# Side-chain substitutions in a minibinder designed against bS18

Target, small ribosomal subunit protein bS18: MSTKNAKPKKEAQRRPSRKAKVKATLGEFDLRDYRNVEVLKRFLSETGKILPRRRTGLSAKEQRILAKTIKRARILGLLPFTEKLVRK

Starting binder, 93 residues: GGEEEEEEEDREEIRKLDRFYIRNLLIRITILEFLDRELEEVRGGGGSGSDAERIERMIDRVFEYQARQDRAFFRGRRRIEERMERRRRRRRQ

Modelled complex:
């Protein structure tokens, strides 16, 4: 097993960079597989929002497919809906 | 008395709603498994883009129907839960 992630600076930088985006951290996967919760969760923020393209590493087309897939998973109860954080 | 009967009726109604919801969800999952296989066959076999679009629209309609069922279910369940909660608060105050 190769461990090339020795640099801790990856955690401190969230701006667009050469560092791994979500897509690059995954092997081959099917963007349309709404049952693959482990993969789909990686594209969600802590509040359950879909991450923007600069963080997902997806093309515009891929991002639209992902959004539809995540919405389908939510409808089937596999992923959470977005939390409202304004107030209780 | 009457509040104990009301609580039992509310619990039974929730059980009925939950059973109905689960049954319908399982039906939709089965339909979606079939449509997903059909879509993969069309794309994998080099079928026409219009066939794939048709199947995608069918999948969209299944999810739209399920979303409507979800809203009705959660609305109905929440109404009963709020009734039960109000009854419990009165007893504590």
């Amino acid at each position: 097993m190769s461990t090339k992630n020795a640099k801790p600076k990856k955690e401190a930088q969230r701006r667009p960079s050469r560092k791994a985006k979500v897509k690059a951290t995954l092997g081959e996967f099917d963007l349309r597989d709404y049952r693959n919760v482990e993969v789909l969760k990686r594209f969600l923020s802590e509040t359950g929002k879909i991450l923007p393209r600069r963080r997902t590493g997806l093309s515009a087309k891929e991002q639209r497919i992902l959004a539809k897939t995540i919405k389908r998973a939510r409808i089937l109860g596999l992923l959470p809906f977005t939390e409202k954080l304004v107030r209780k | 008395g009457g509040e104990e009967e009301e609580e039992e009726e509310d619990r039974e109604e929730i059980r009925k709603l939950d059973r109905f919801y689960i049954r319908n969800l399982l039906i939709r999952i089965t339909i979606l498994e079939f449509l997903d296989r059909e879509l993969e066959e069309v794309r994998g076999g080099g079928g026409s883009g219009s066939d794939a679009e048709r199947i995608e629209r069918m999948i969209d309609r299944v999810f739209e129907y399920q979303a409507r069922q979800d809203r009705a279910f959660f609305r109905g369940r929440r109404r009963i839960e709020e009734r039960m909660e109000r009854r419990r608060r009165r007893r504590r105050q």

The site comprised the target's helical residues K68, R72, I75 and L76 and its loop residues Y34 and R35, a mix of positive charge and hydrophobic surface. The binder faced it with helices 1 and 2. All structures were predicted, and every binding outcome was computed from them rather than measured.

Each variant carried substitutions in the binder and was compared with the reference, the best design up to that point. Substitutions were carried forward only when the variant became the new reference.

## Polar contacts and the flank of helix 2

Variant 1 combined D36->I and A67->Y. D36 had hydrogen-bonded to target Y34, and A67 had rested against target I75. The pair was predicted to compromise affinity. No reliable complex emerged, perhaps because isoleucine could not form the hydrogen bond or because tyrosine crowded I75.

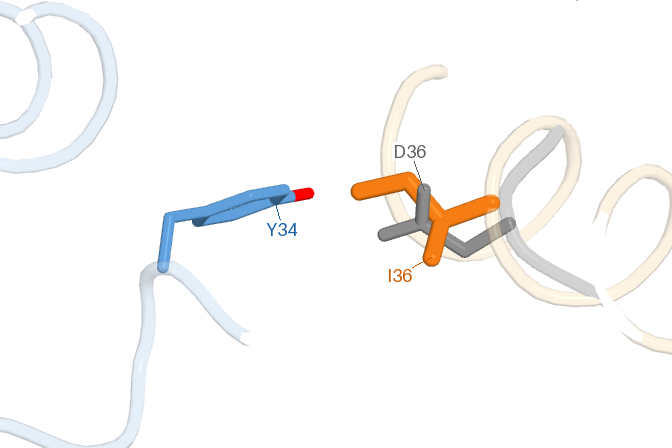
D36->I near target Y34, overlaid on the earlier pose, with the old side chain gray, the new one orange and target residues blue. Dashes in these pictures mark polar contacts in a single prediction; the text follows the consensus of the predictions, so the two can differ.

Variant 2 carried E40->Q, at a position without persistent target contact, and D60->H, at an aspartate salt-bridged to target K68 and R72. With these in place, the modelled binder underperformed the reference. Its placement was uncertain, and a largely neutral histidine was probably a poor partner for the basic pair.

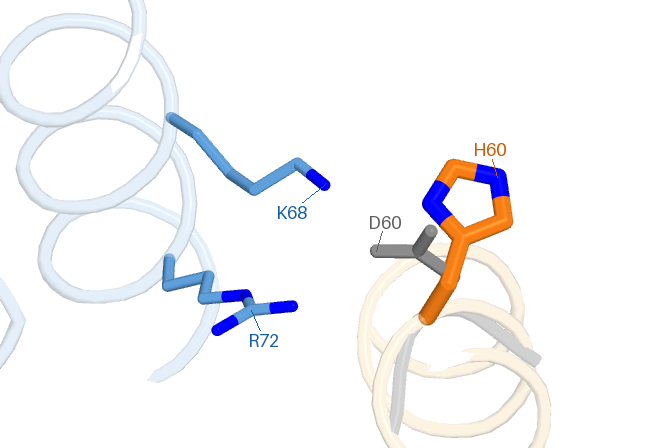
D60->H with target K68 and R72, overlaid on the earlier pose.

Variant 3 introduced F74->R and R75->V in helix 2, where neither original residue had consistently touched the target. Predicted affinity improved greatly, and this variant became the reference. R74 grazed F81 in a target loop, while V75 made no lasting contact. So light a touch did not explain the gain, and neither substitution could be credited alone.

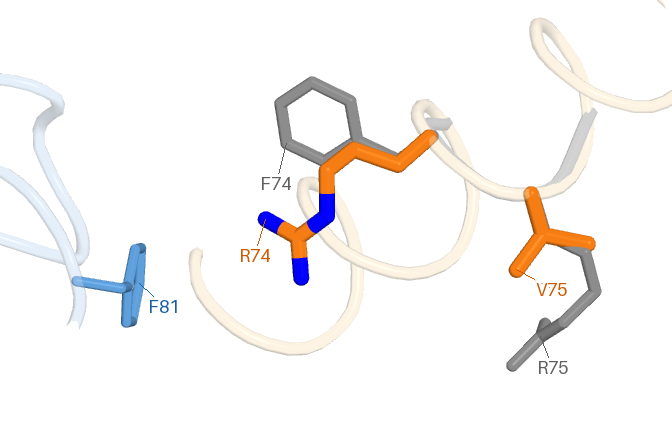
F74->R and R75->V with target F81.

## The central patch and its neighbours

Variant 4 paired E33->Q with I55->L. E33, salt-bridged to target R35 in the starting design, only brushed it in the reference, and I55 had no regular partner. The substitutions were computed to weaken binding. The binder shifted, with Q33 skimming target L76, L55 still unengaged, and binder E40 packing and forming a salt bridge with target R35. This apparently did not offset the lost packing of binder L25 and L32 on target L76 or the broken bridge from binder D60 to target K68.

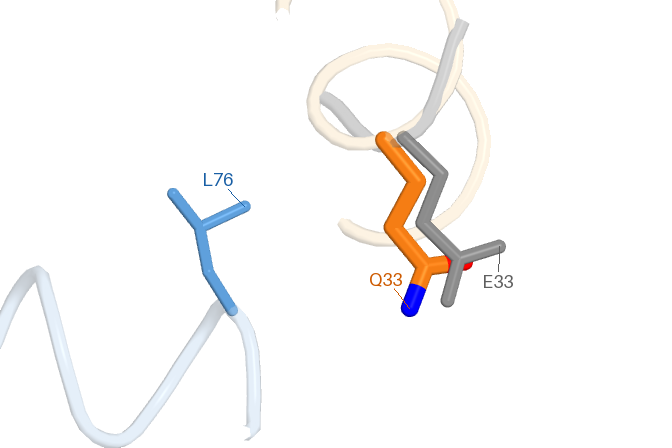
E33->Q with target L76, the old binder overlaid on the new pose.

Variant 5 carried D36->T and F63->D. In the reference, D36 both hydrogen-bonded to target Y34 and formed a salt bridge with target R35, while F63 packed among target Y34, R72, I75 and L76. The modelled binder fell far short of the reference. No dependable pose was found, plausibly because a charge had replaced the ring on a largely hydrophobic patch while the bridge to R35 was also removed.

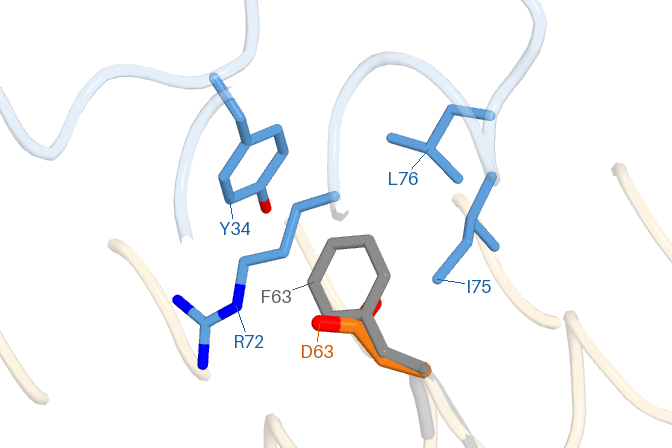
F63->D with target Y34, R72, I75 and L76, overlaid on the earlier pose.

Variant 6 combined I59->W, at a residue lightly touching target R72, with F63->T on that central patch. Predicted affinity dropped sharply. The binder could not be placed reliably. Threonine was probably too small to cover the patch, and tryptophan may have been too bulky beside it.

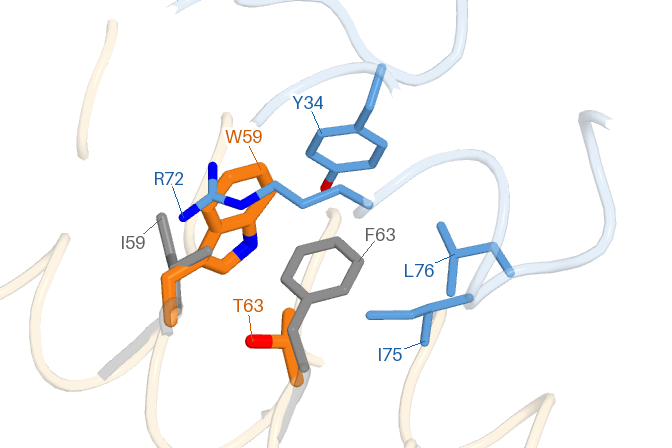
F63->T and I59->W with target Y34, R72, I75 and L76, overlaid on the earlier pose.

Variant 7 introduced L32->F and E56->D. L32 had packed against target L76, and E56 had formed a salt bridge with target R72. The pair was predicted to compromise affinity severely. The complex was poorly defined, so the cause could only be inferred: the ring may have overfilled the leucine's space, or the shorter acid may have failed to reach R72.

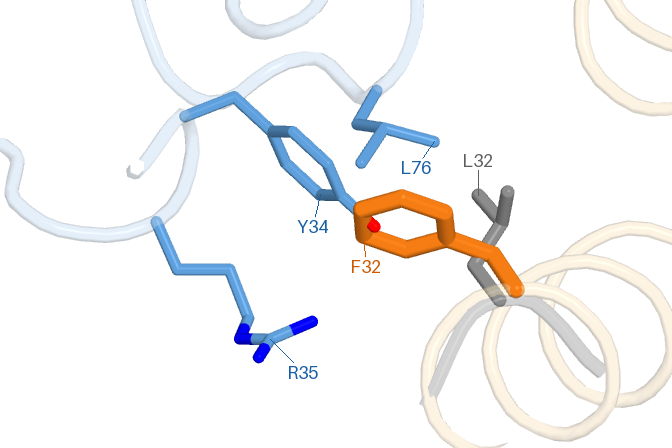
L32->F with target Y34, R35 and L76, overlaid on the earlier pose.

Variant 8 carried L32->Y, again at the contact with target L76, and R74->V, at the light contact with target F81. With both in place, the binder was expected to bind far less well than the reference. No credible pose emerged. This was consistent with an aromatic ring fitting badly at position 32, although the loss of R74 may have contributed.

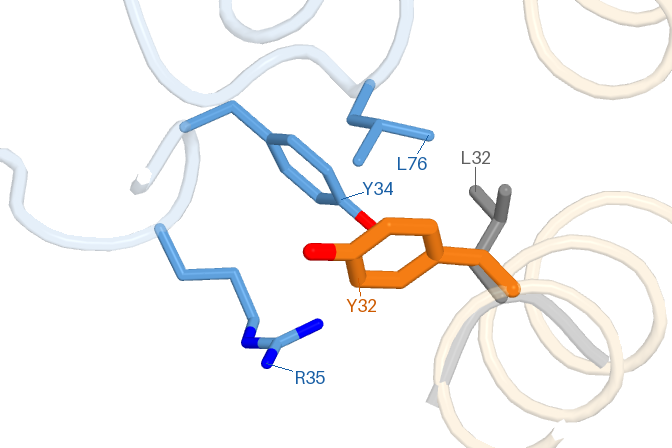
L32->Y with target Y34, R35 and L76, overlaid on the earlier pose.

Variant 9 paired I59->A, at the edge of target R72, with A67->P, at the contact with target I75. Computed affinity was much weaker. The binder found no settled position. Proline lacks the amide hydrogen needed for helical hydrogen bonding and may have distorted helix 2 where it met the target.

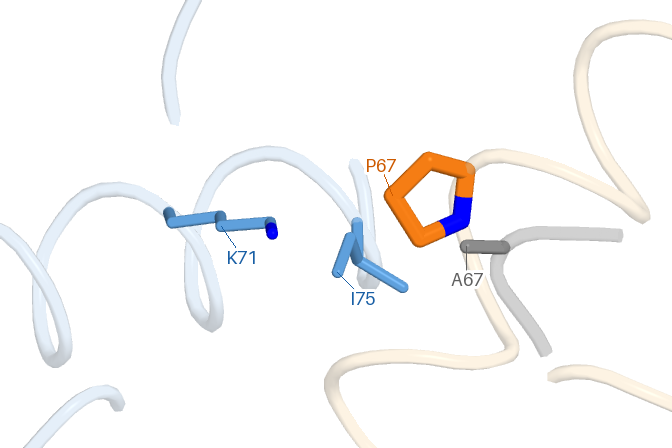
A67->P with target K71 and I75, overlaid on the earlier pose.

## Helix 1 and the adjoining face of helix 2

Variant 10 combined E33->R and I59->V, at residues that had brushed target R35 and R72, respectively. The substitutions were predicted to reduce affinity. R33 placed a positive charge near target R35, V59 lightly touched target Y34 and R72, and binder L25 lost its packing on target L76. Charge repulsion and the lost packing were both plausible causes.

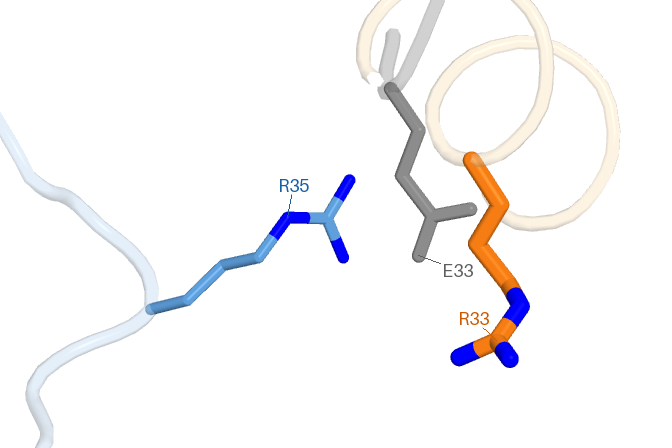
E33->R with target R35.

Variant 11 introduced T30->R, at a position with no stable contact, and L32->V, at the leucine lying against target L76. The modelled binder underperformed the reference. R30 remained unengaged, and V32 packed on target Y34 instead of L76. Valine seemed too short to reach the leucine's partner, though unlike the aromatic variants this one retained a defined pose.

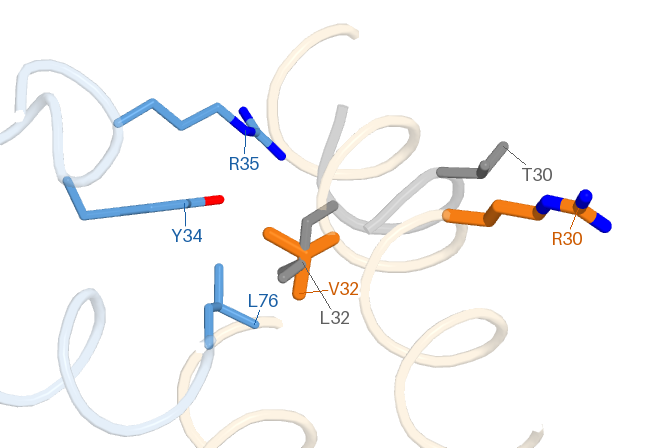
L32->V and T30->R with target Y34, R35 and L76.

Variant 12 carried E33->M, at the marginal contact with target R35, and F63->Y, on the central patch. Predicted affinity fell steeply. No trustworthy complex was obtained. Tyrosine's added hydroxyl may have been hard to accommodate, but the simultaneous loss of the acid at position 33 could also have been responsible.

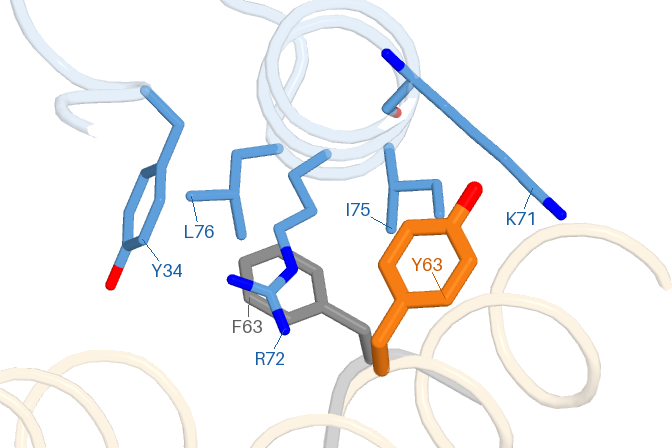
F63->Y with target Y34, K71, R72, I75 and L76, overlaid on the earlier pose.

Variant 13 paired E4->D, at a residue without sustained target contact, with E33->V beside target R35. The pair was computed to weaken binding greatly. Neither new residue engaged the target steadily, and packing was lost from binder L25 to target L76 and from binder A67 to target I75. Because E4->D was conservative, the result suggested that E33 helped seat the binder more than its faint contact implied.

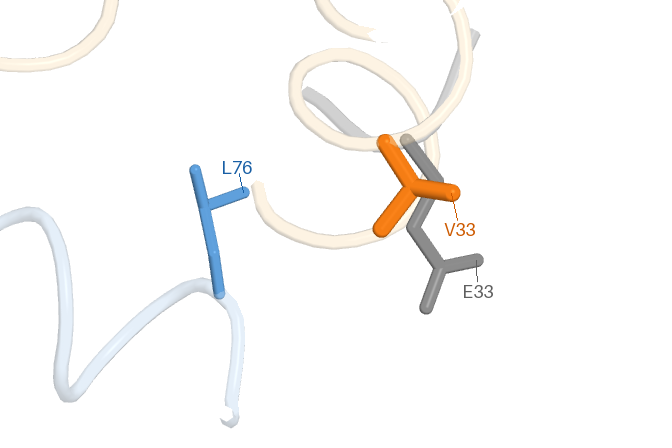
E33->V with target L76, the old binder overlaid on the new pose.

## Hydrophobic packing and charge pairs across both helices

Variant 14 combined L25->T and F63->I, replacing a leucine packed on target L76 and the ring on the central patch. The binder was predicted to trail the reference by a wide margin. Its pose was unresolved, possibly because both smaller, beta-branched side chains withdrew hydrophobic surface from around L76.

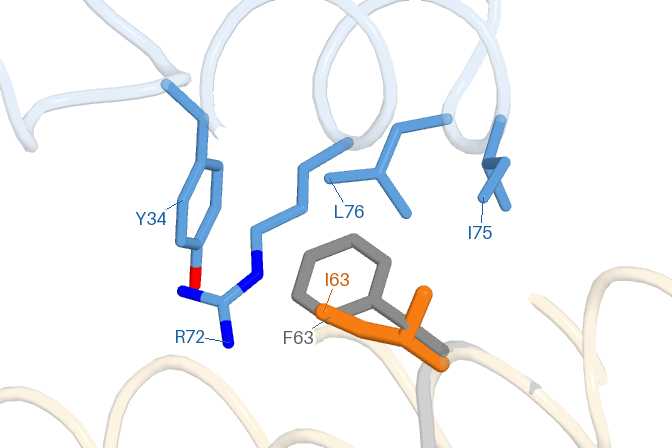
F63->I with target Y34, R72, I75 and L76, overlaid on the earlier pose.

Variant 15 carried E33->Q near target R35 and D60->V at the salt bridges with target K68 and R72. Computed affinity declined sharply. No convincing pose remained. E33->Q had been less damaging in variant 4, which pointed to the lost D60 charge as the likely additional cost.

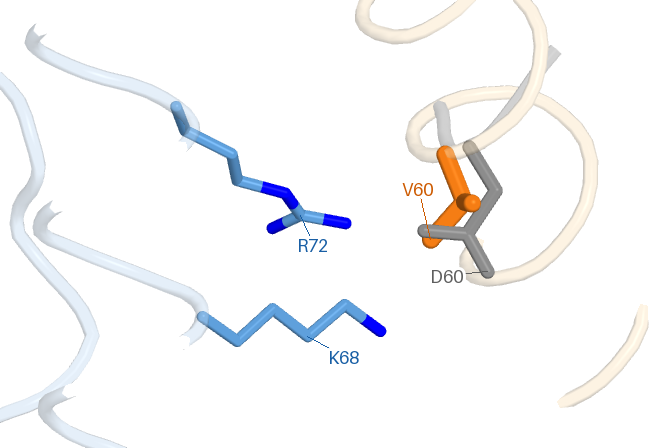
D60->V with target K68 and R72, overlaid on the earlier pose.

Variant 16 introduced D36->I and F63->M, replacing the polar partner of target Y34 and R35 and the central phenylalanine. The substitutions were predicted to impair affinity heavily. The binder's position was indeterminate. Isoleucine could not supply the polar bonds, and flexible methionine may have been a poor stand-in for a flat ring.

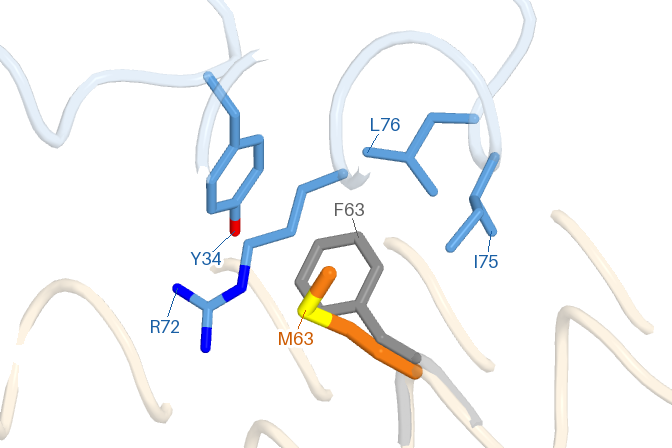
F63->M with target Y34, R72, I75 and L76, overlaid on the earlier pose.

Variant 17 paired L25->F, at a contact with target L76, with E33->M beside target R35. The modelled binder performed far below the reference. It lacked a reliable pose, as had the earlier variant containing M33, so the loss could not be assigned specifically to extra bulk at position 25.

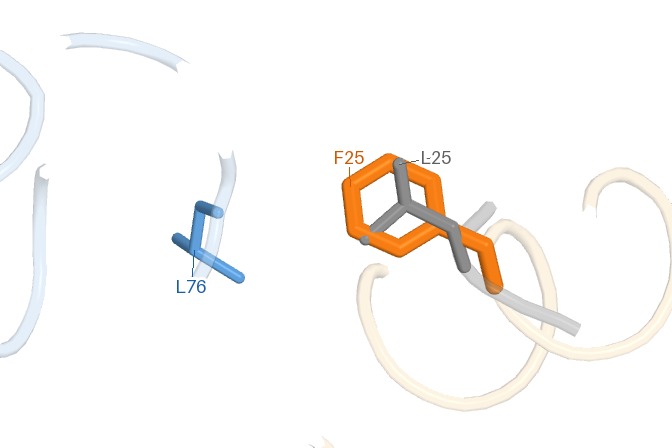
L25->F with target L76, overlaid on the earlier pose.

Variant 18 carried D36->L, facing target Y34 and R35, and F63->L, on the central patch. Predicted affinity was greatly reduced. No well-defined complex formed. As in variant 16, hydrophobic character alone seemed insufficient to replace the aspartate and the ring together.

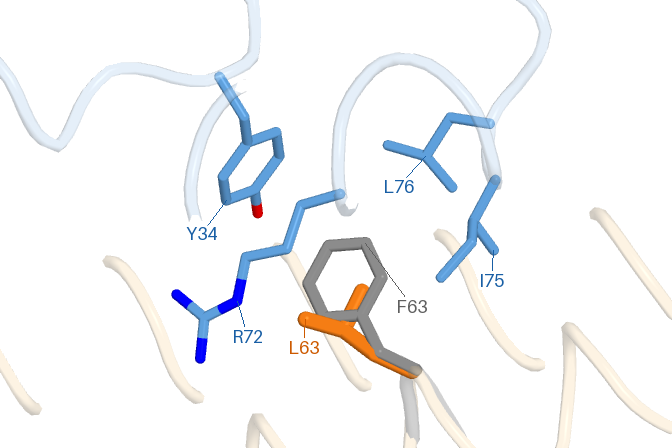
F63->L with target Y34, R72, I75 and L76, overlaid on the earlier pose.

Variant 19 combined D70->S and E82->D in helix 2, where neither original residue had held a contact with the target. The pair was predicted to boost affinity greatly, and this variant became the reference. S70 lightly touched target I75 and F81, D82 stayed unengaged, and binder R74 now packed on target F81. Removing a charge beside these hydrophobic residues may have let the helix settle closer, although D70->S was not tested alone.

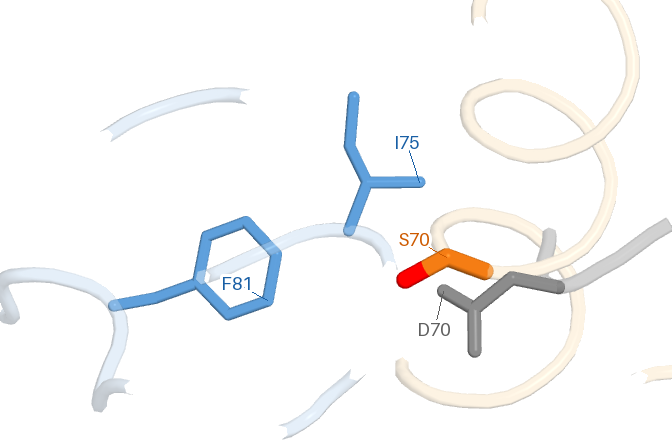
D70->S with target I75 and F81.

## The resulting interface

Variant 19 was the best design overall. It carried F74->R, R75->V, D70->S and E82->D, had a confidently modelled interface, and was predicted to bind far better than the starting design.

Final binder: GGEEEEEEEDREEIRKLDRFYIRNLLIRITILEFLDRELEEVRGGGGSGSDAERIERMIDRVFEYQARQSRAFRVGRRRIEDRMERRRRRRRQ

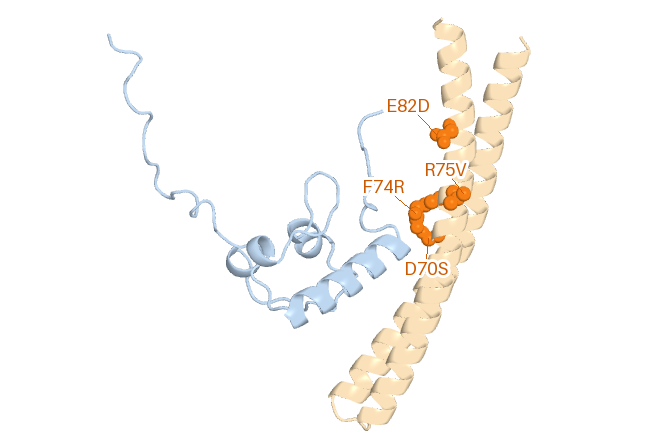
The final complex, with the target pale blue, the binder pale orange and side chains that differ from the start as orange spheres.

The predictions favored a hydrophobic centre bordered by acids. Binder F63 covered target Y34, R72, I75 and L76, and no variant with a charged, polar, aliphatic or tyrosine replacement kept a reliable pose. Leucines at binder positions 25 and 32 packed on target L76, while binder Q66 and the small A67 lay against target I75. Binder D36 paired with target Y34 and R35, and binder D60 with target K68 and R72. Glutamate was also preferred at position 33 despite its slight contact.

The predicted gains came with changes along helix 2 that left this core intact, placing a small neutral serine at position 70 and an arginine at position 74 beside target F81. The models disfavored removing the interface acids, placing positive charge near target R35, resizing the leucines, and putting tyrosine or proline at position 67. Because every variant carried two substitutions, these preferences remained inferences about individual positions.